Reshaping a minibinder against a PepSY-like domain

The target is a bacterial beta-lactamase-inhibitor-like, PepSY-like domain-containing protein. The binder, a 72-residue minibinder, covers a surface built mainly from exposed strand edges and neighbouring loops, where greasy side chains sit beside charged ones and open backbone groups. All structures and outcomes here are computed: a structure prediction model's confidence in the interface stands in for a laboratory measurement.

Target sequence: MKKILITATALFSTLLLCIGSNAQGTAVPSEVLSSFNAHFKNPQMSRWVAIHDSHVATFTMDGQNWRDAYFTNEGDFKGVGHYITFDQLPIGVQEKLNNDYNSYGIIELYQFDCTESGICFFATMRNEKNTLTLKLDDLGYVAYSKKDKIKQIKPTDALAATTKSKNQ

Starting binder sequence: MTEEQKKILDEFIEKAKNADKIYVVKPRPGREFQFWFKKDGKIKNFYISPKDLELYLEIIKYLEKNYKFYVV

Computed backbone of the complex, before any changes:
Amino acid sequence: MKKILITATALFSTLLLCIGSNAQGTAVPSEVLSSFNAHFKNPQMSRWVAIHDSHVATFTMDGQNWRDAYFTNEGDFKGVGHYITFDQLPIGVQEKLNNDYNSYGIIELYQFDCTESGICFFATMRNEKNTLTLKLDDLGYVAYSKKDKIKQIKPTDALAATTKSKNQ
Amino acid sequence: MTEEQKKILDEFIEKAKNADKIYVVKPRPGREFQFWFKKDGKIKNFYISPKDLELYLEIIKYLEKNYKFYVV
């Protein structure tokens, strides 16, 4: 079964890293561009996506570390985010996940530096039954959690057969 | 493979032998390759640099030869 499709499960931020921001055909407002250039010096390979009432720039300043800068359509800077690994989490967040959520595996960790509310973290976690999305502060307190049932995951026979036929 | 990559592969092999279940997280462009080791109901992540495709493929070959694993 090939129902585990890349498209629906590709995270929006992954698309921002790999696909140009103008895929939606919307020009970036001049107020947003001005704000972006005021907040970040010498951004490179900037790509923009319009989402709801916001514009998001995915960019790098060193060719290696990618950032997502978030703006309202009026150019108000809302914050900057980036993907991280477990070891990059504050110790309190690491302990919270290890103590209270260790029956889940981590799919994705995202740090968001919000201009109004400070640093928070989003964890996308999964087990055989559910996808769990958490928002945590930098001390490990959970601001909200959302649990979504997933379709049962097929065993490795499908992946192993696909991997062998396609890799060989 | 570099000496560092061989050390990482050896670490993976050691952890895989100790796991009850092993999971491969679908690769995403520009992101670390990820594996999960489940032991006694608890899951721990194992990360591979996104620049180390050759190491990732060697790990997949090792898993295909020695284990049943799950894709997430």

At the centre of the modelled interface, binder W36 covers target G105, I106, I107 and R126. Binder K21 and K38 form salt bridges with target E128, while binder I43 and N45 line up along target N102 to I106. Binder F69 lies further out, near target T156 and L159. Each variant below is compared with the baseline, the best design so far.

1. The first change is R31F, in a binder loop. R31 rests against target Y83 and forms a salt bridge with target E108. R31F is likely, relative to the baseline, neutral for binding the target, so the baseline stays as it is. In the model, F31 keeps the Y83 contact but loses the salt bridge, and the pose shifts. Aromatic contact with Y83 may make up for the lost charge pairing.

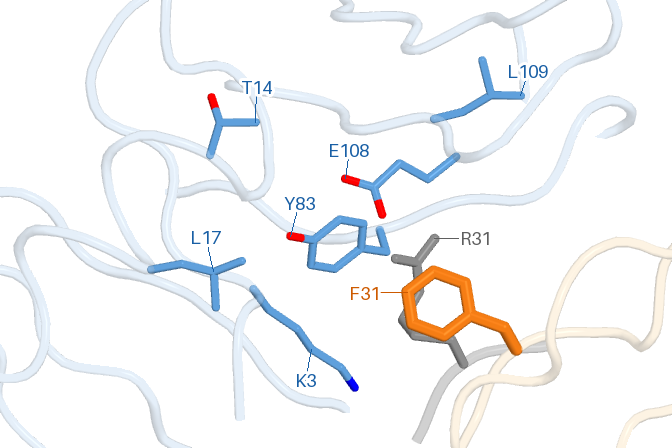
Close-up of R31F beside target Y83 and E108, with the old side chain gray, the new one orange and the target's residues blue. These views use one predicted model apiece and draw its polar contacts as dashes; the text goes by what most predictions agree on, which may be fewer bonds.

2. This variant combines I43A, on a binder strand, with F69S, in a loop. I43 pairs backbone to backbone with target N102 and touches Y104 and G105; F69 makes backbone hydrogen bonds with T156 and lies against T156 and L159. The binding outlook for I43A plus F69S is likely strongly negative, and neither change is kept. The model no longer places either residue reliably. Both changes remove greasy bulk, which probably weakens the packing, but the pair cannot show which loss matters more.

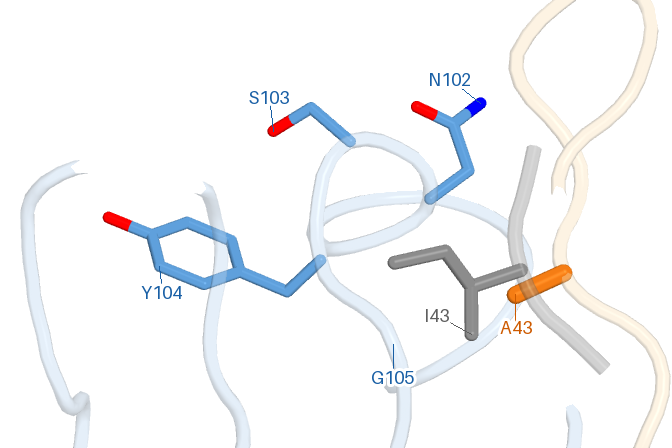
Close-up of I43A near target N102, Y104 and G105.

3. Next comes Q34N, on a central binder strand. The side chain of Q34 hydrogen-bonds to the backbone of target I107. Once Q34N is made, the binder is predicted to grip the target more tightly than the baseline does, so N34 is carried forward. Its side chain now bonds to the backbone of I106 instead. Nearby, V25 gains contact with I107 and I43 with S103, while V71 loses L159. The shorter amide probably suits this close strand contact while staying polar enough to bond.

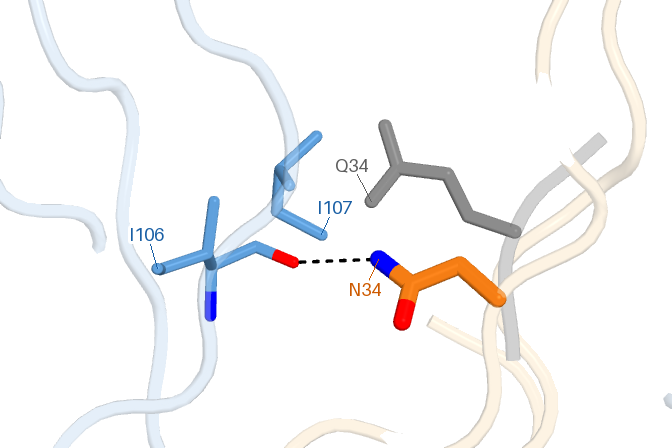
Close-up of Q34N beside target I106 and I107.

4. The change here is Y47W, on a binder strand. In the current baseline, Y47 only grazes target F86 and I106. The Y47W mutant is classed, by prediction, as affinity-enhancing, and W47 joins the baseline. Tryptophan makes fuller contact with both F86 and I106, although V25 loses I107. A larger aromatic surface beside these greasy residues is the likely benefit.

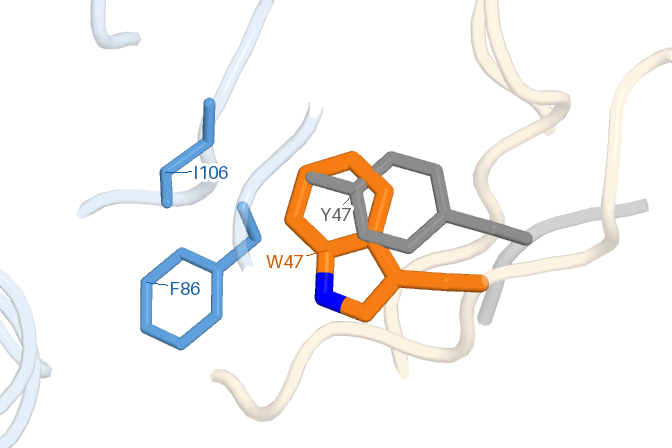
Close-up of Y47W against target F86 and I106.

5. E32T alters a binder loop. E32 lies against target T85, and its side chain hydrogen-bonds to the backbone of F86. Carrying E32T, the binder is predicted to bind worse than the baseline, and E32 is retained. T32 still touches T85 but no longer bonds to F86. The pose also shifts, and R28 loses its hydrogen bond to the backbone of I107. Threonine is probably too short to replace the longer side chain's reach.

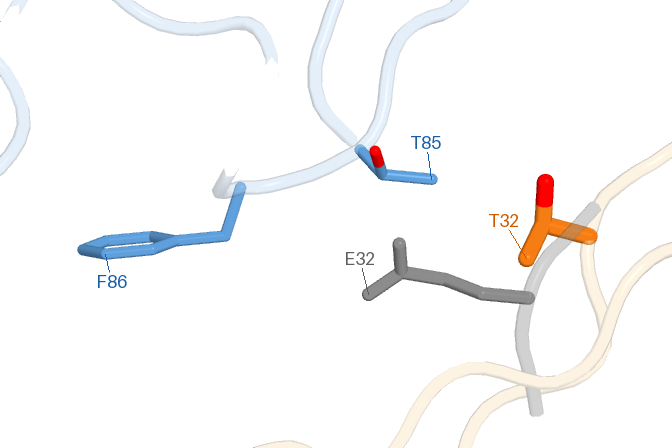
Close-up of E32T near target T85 and F86.

6. Two changes are made together: K42R, on a binder strand, and E64L, on a helix. K42 lies against target N102, whereas E64 has no steady target contact in this baseline. Seemingly, the affinity of the K42R and E64L variant is lower than the baseline's, and both changes are dropped. R42 still touches N102, and L64 gains no steady contact. The listed contacts do not explain the decline or assign it to either change.

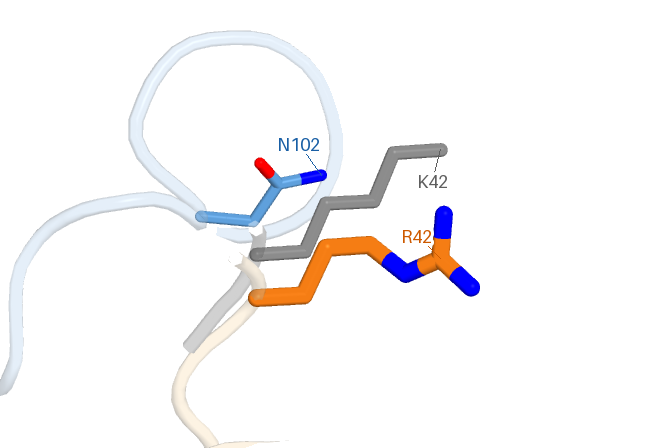
Close-up of K42R beside target N102.

7. This variant pairs R31K with K68L, both in binder loops. R31 touches target Y83 and forms a salt bridge with E108; K68 lies against P155. Together, R31K and K68L are likely, relative to the baseline, highly detrimental to binding the target, so neither is adopted. K31 keeps Y83 but loses the salt bridge, while L68 keeps P155. Since R31F lost the same salt bridge at little predicted cost, that loss alone is not a convincing explanation, and the cause stays open.

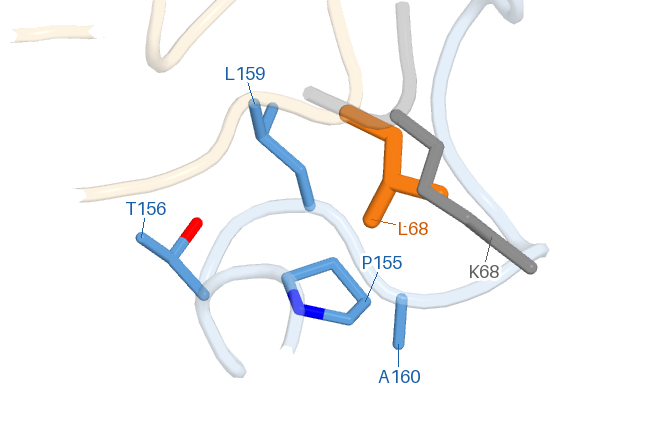
Close-up of K68L near target P155 and L159.

8. K68F is tested alone in the same loop. As before, K68 rests against target P155. The binding outlook for K68F is likely strongly negative, and K68 remains. F68 finds no steady target contact, the pose shifts, and R28 loses its hydrogen bond to the backbone of I107. The bulky, uncharged ring probably does not fit where the flexible, charged lysine did.

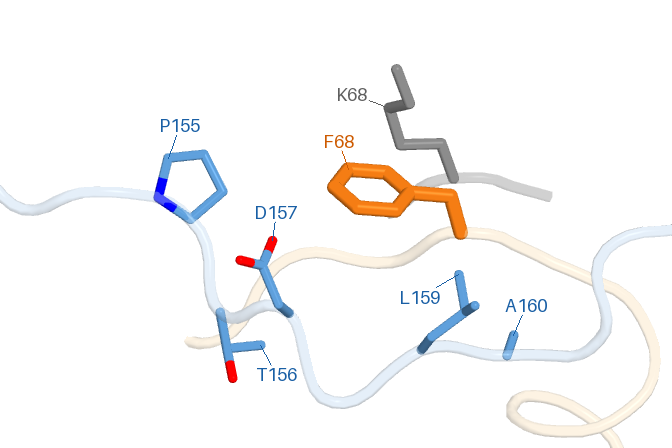
Close-up of K68F near target P155 and L159.

9. R28K and E32Q come together, both in a binder loop. R28 hydrogen-bonds to the backbone of target I107 and forms a salt bridge with E108. E32 touches T85 and bonds to the backbone of F86. Once R28K and E32Q are made, the binder is predicted to grip the target far more tightly than the baseline does, and both are carried forward. K28 now only skims E108, but Q32 keeps both of E32's contacts. The pose shifts: V25 reaches I107, and N34 touches I106 while bonding to the backbone of I107 rather than I106. W47 loses I106, and V72 loses I107. Glutamine probably helps by keeping the hydrogen bond without a negative charge, but the separate contributions are unknown.

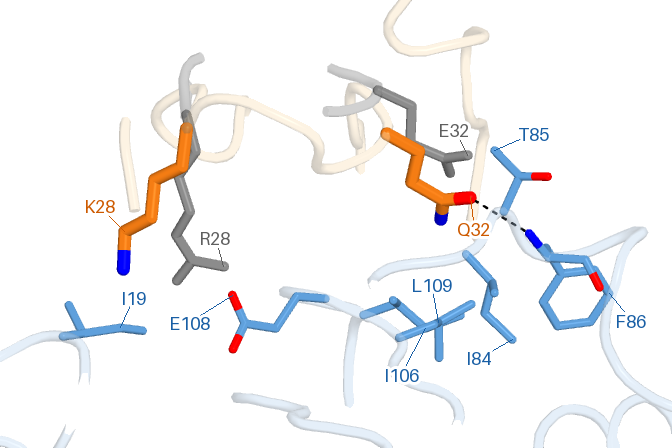
Close-up of R28K and E32Q near target T85, F86 and E108.

10. Q32R revisits that loop. Q32 touches target T85 and hydrogen-bonds to the backbone of F86. The Q32R mutant is classed, by prediction, as strongly affinity-reducing, and Q32 stays. R32 keeps T85 but loses the bond to F86. The pose shifts, with K28 gaining a salt bridge to E108 and N34 giving up its contacts with I106's side and I107's backbone for a bond to I106's backbone. The larger, charged side chain probably disturbs a spot that suits a neutral amide.

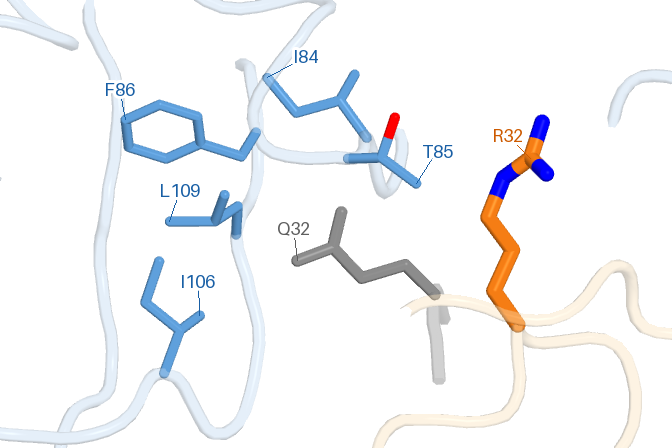
Close-up of Q32R near target T85 and F86.

11. This variant joins Q32L, in the loop, with W36K, on a central strand. Q32 has the contacts just described; W36 covers target G105, I106, I107 and R126 and bonds to the backbone of I106. Carrying Q32L and W36K, the binder is predicted to bind far worse than the baseline, which is unchanged. Neither new residue is placed reliably. Replacing a broad aromatic with a charged chain probably harms the greasy centre, though Q32L may contribute too.

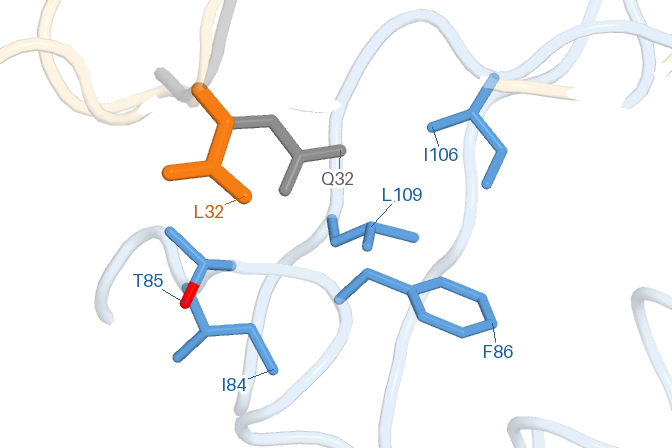
Close-up of Q32L, laid onto the earlier design's pose, near target T85 and F86.

12. K65V is on a binder helix. K65 makes no steady contact with the target. Seemingly, the K65V variant's affinity is about the same as the baseline's, so K65 is left in place. V65 also makes no steady contact, although nearby K68 loses its touch on L159. A position facing little of the target probably tolerates this loss of charge.

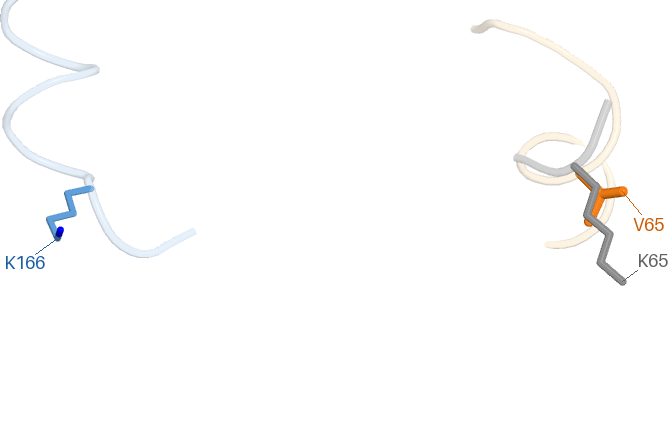
Close-up of K65V near target K166.

13. W47D returns to the strand position beside target T85, F86 and D87, all of which W47 touches. W47D is likely, relative to the baseline, highly detrimental to binding the target, and W47 stays. D47 still meets T85 and F86 and even bonds to the backbone of F86, but it loses D87. The pose shifts, and Q32 loses its own bond to F86. A small, negative side chain gives up aromatic surface and is probably unwelcome near D87.

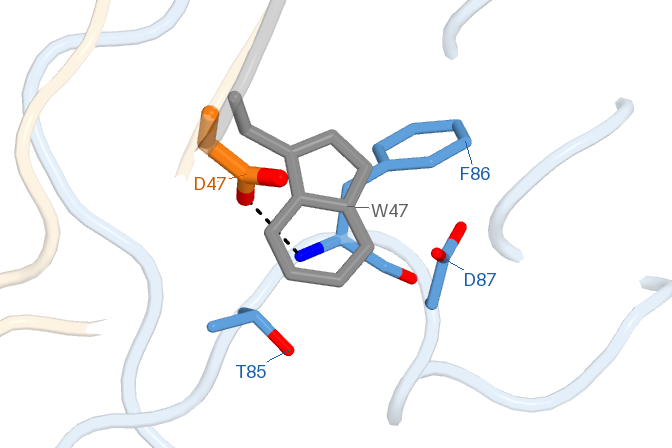
Close-up of W47D near target T85, F86 and D87.

14. K42R now appears alone. K42 lies against target N102. The binding outlook for K42R is likely negative, and K42 is kept. R42 still touches N102, but the pose shifts: R31 loses a hydrogen bond to Y83, and N34 loses I106's side and the bond to I107's backbone. K28 gains a salt bridge with E108. Because the charge is unchanged, arginine's different size and shape may be what fits poorly.

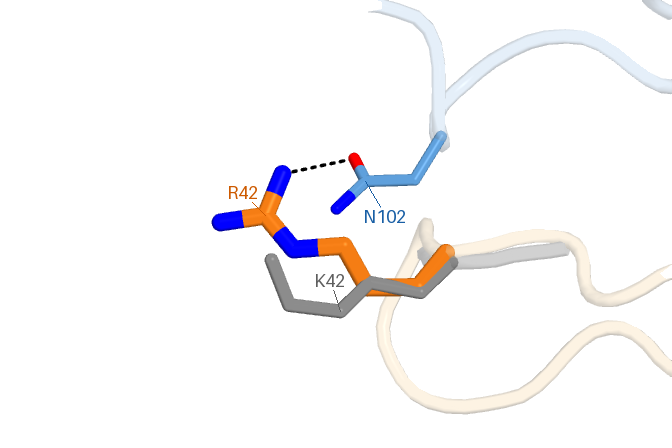
Close-up of K42R beside target N102.

15. N34K changes the central strand. N34 touches target I106 and hydrogen-bonds to the backbone of I107. Once N34K is made, the binder is predicted to grip the target far more loosely than the baseline does, and N34 remains. K34 forms a salt bridge with E108 but loses both earlier contacts, while Q32 loses its bond to F86. The new charge pairing probably does not repay the loss of a compact, neutral amide.

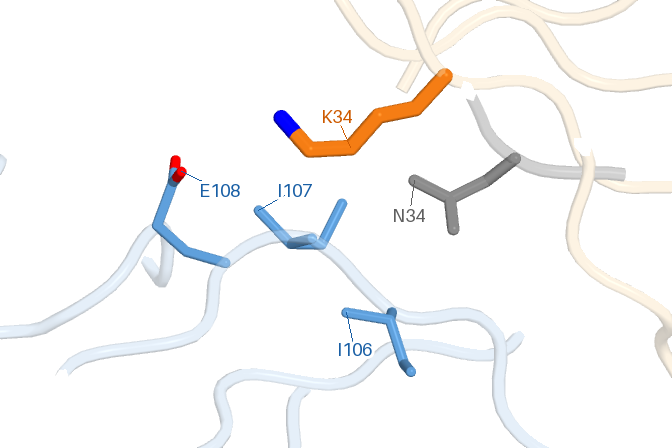
Close-up of N34K near target I106, I107 and E108.

16. N34E places a negative charge at the same position, where N34 has the contacts just described. The N34E mutant is classed, by prediction, as strongly affinity-reducing, and the baseline is unchanged. E34 only grazes I106 and I107. The pose shifts, K28 gains a salt bridge with E108, and Q32 loses its bond to F86. A negative side chain near target E108 is probably poorly suited here.

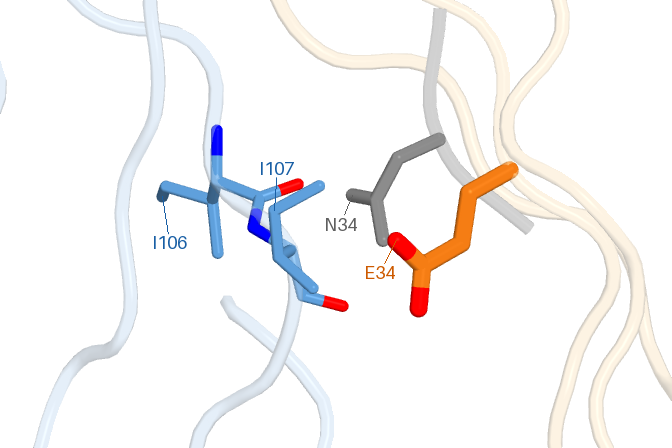
Close-up of N34E near target I106 and I107.

The overall best design carries Q34N, Y47W, R28K and E32Q, and its predicted binding is far better than the starting design's.

Final binder sequence: MTEEQKKILDEFIEKAKNADKIYVVKPKPGRQFNFWFKKDGKIKNFWISPKDLELYLEIIKYLEKNYKFYVV

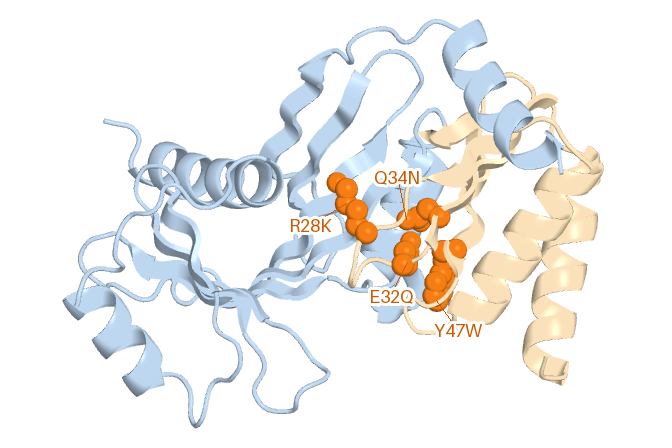
The whole final complex, with the target pale blue, the binder pale orange and the changed side chains shown as orange spheres.

What this target wants from a binder, as far as the predictions go, is a greasy, aromatic centre framed by well-placed polar groups. Position 34 favors asparagine, which is short and neutral; lysine and glutamate both fare far worse. Position 47 favors tryptophan against target T85, F86 and D87, and aspartate is a poor substitute. Position 32 favors glutamine, which touches T85 and bonds to F86's backbone. Threonine and arginine lose that bond, and leucine fails in a pair that leaves its own effect unclear. Lysine at 28 works alongside Q32, but its separate value is unknown.

Keep lysine at 42 and 68: arginine at 42 and phenylalanine at 68 are each predicted to weaken binding. W36, I43 and F69 appear to support the interface, though they were changed only in pairs. Position 31 tolerates phenylalanine in an early baseline, while lysine there was tried only with K68L. Position 65 tolerates valine. The salt bridges from K21 and K38 to target E128 look worth keeping, but were not tested. Above all, avoid putting charge at 34 or 47 in place of a side chain that already fits, even when it offers a new bond.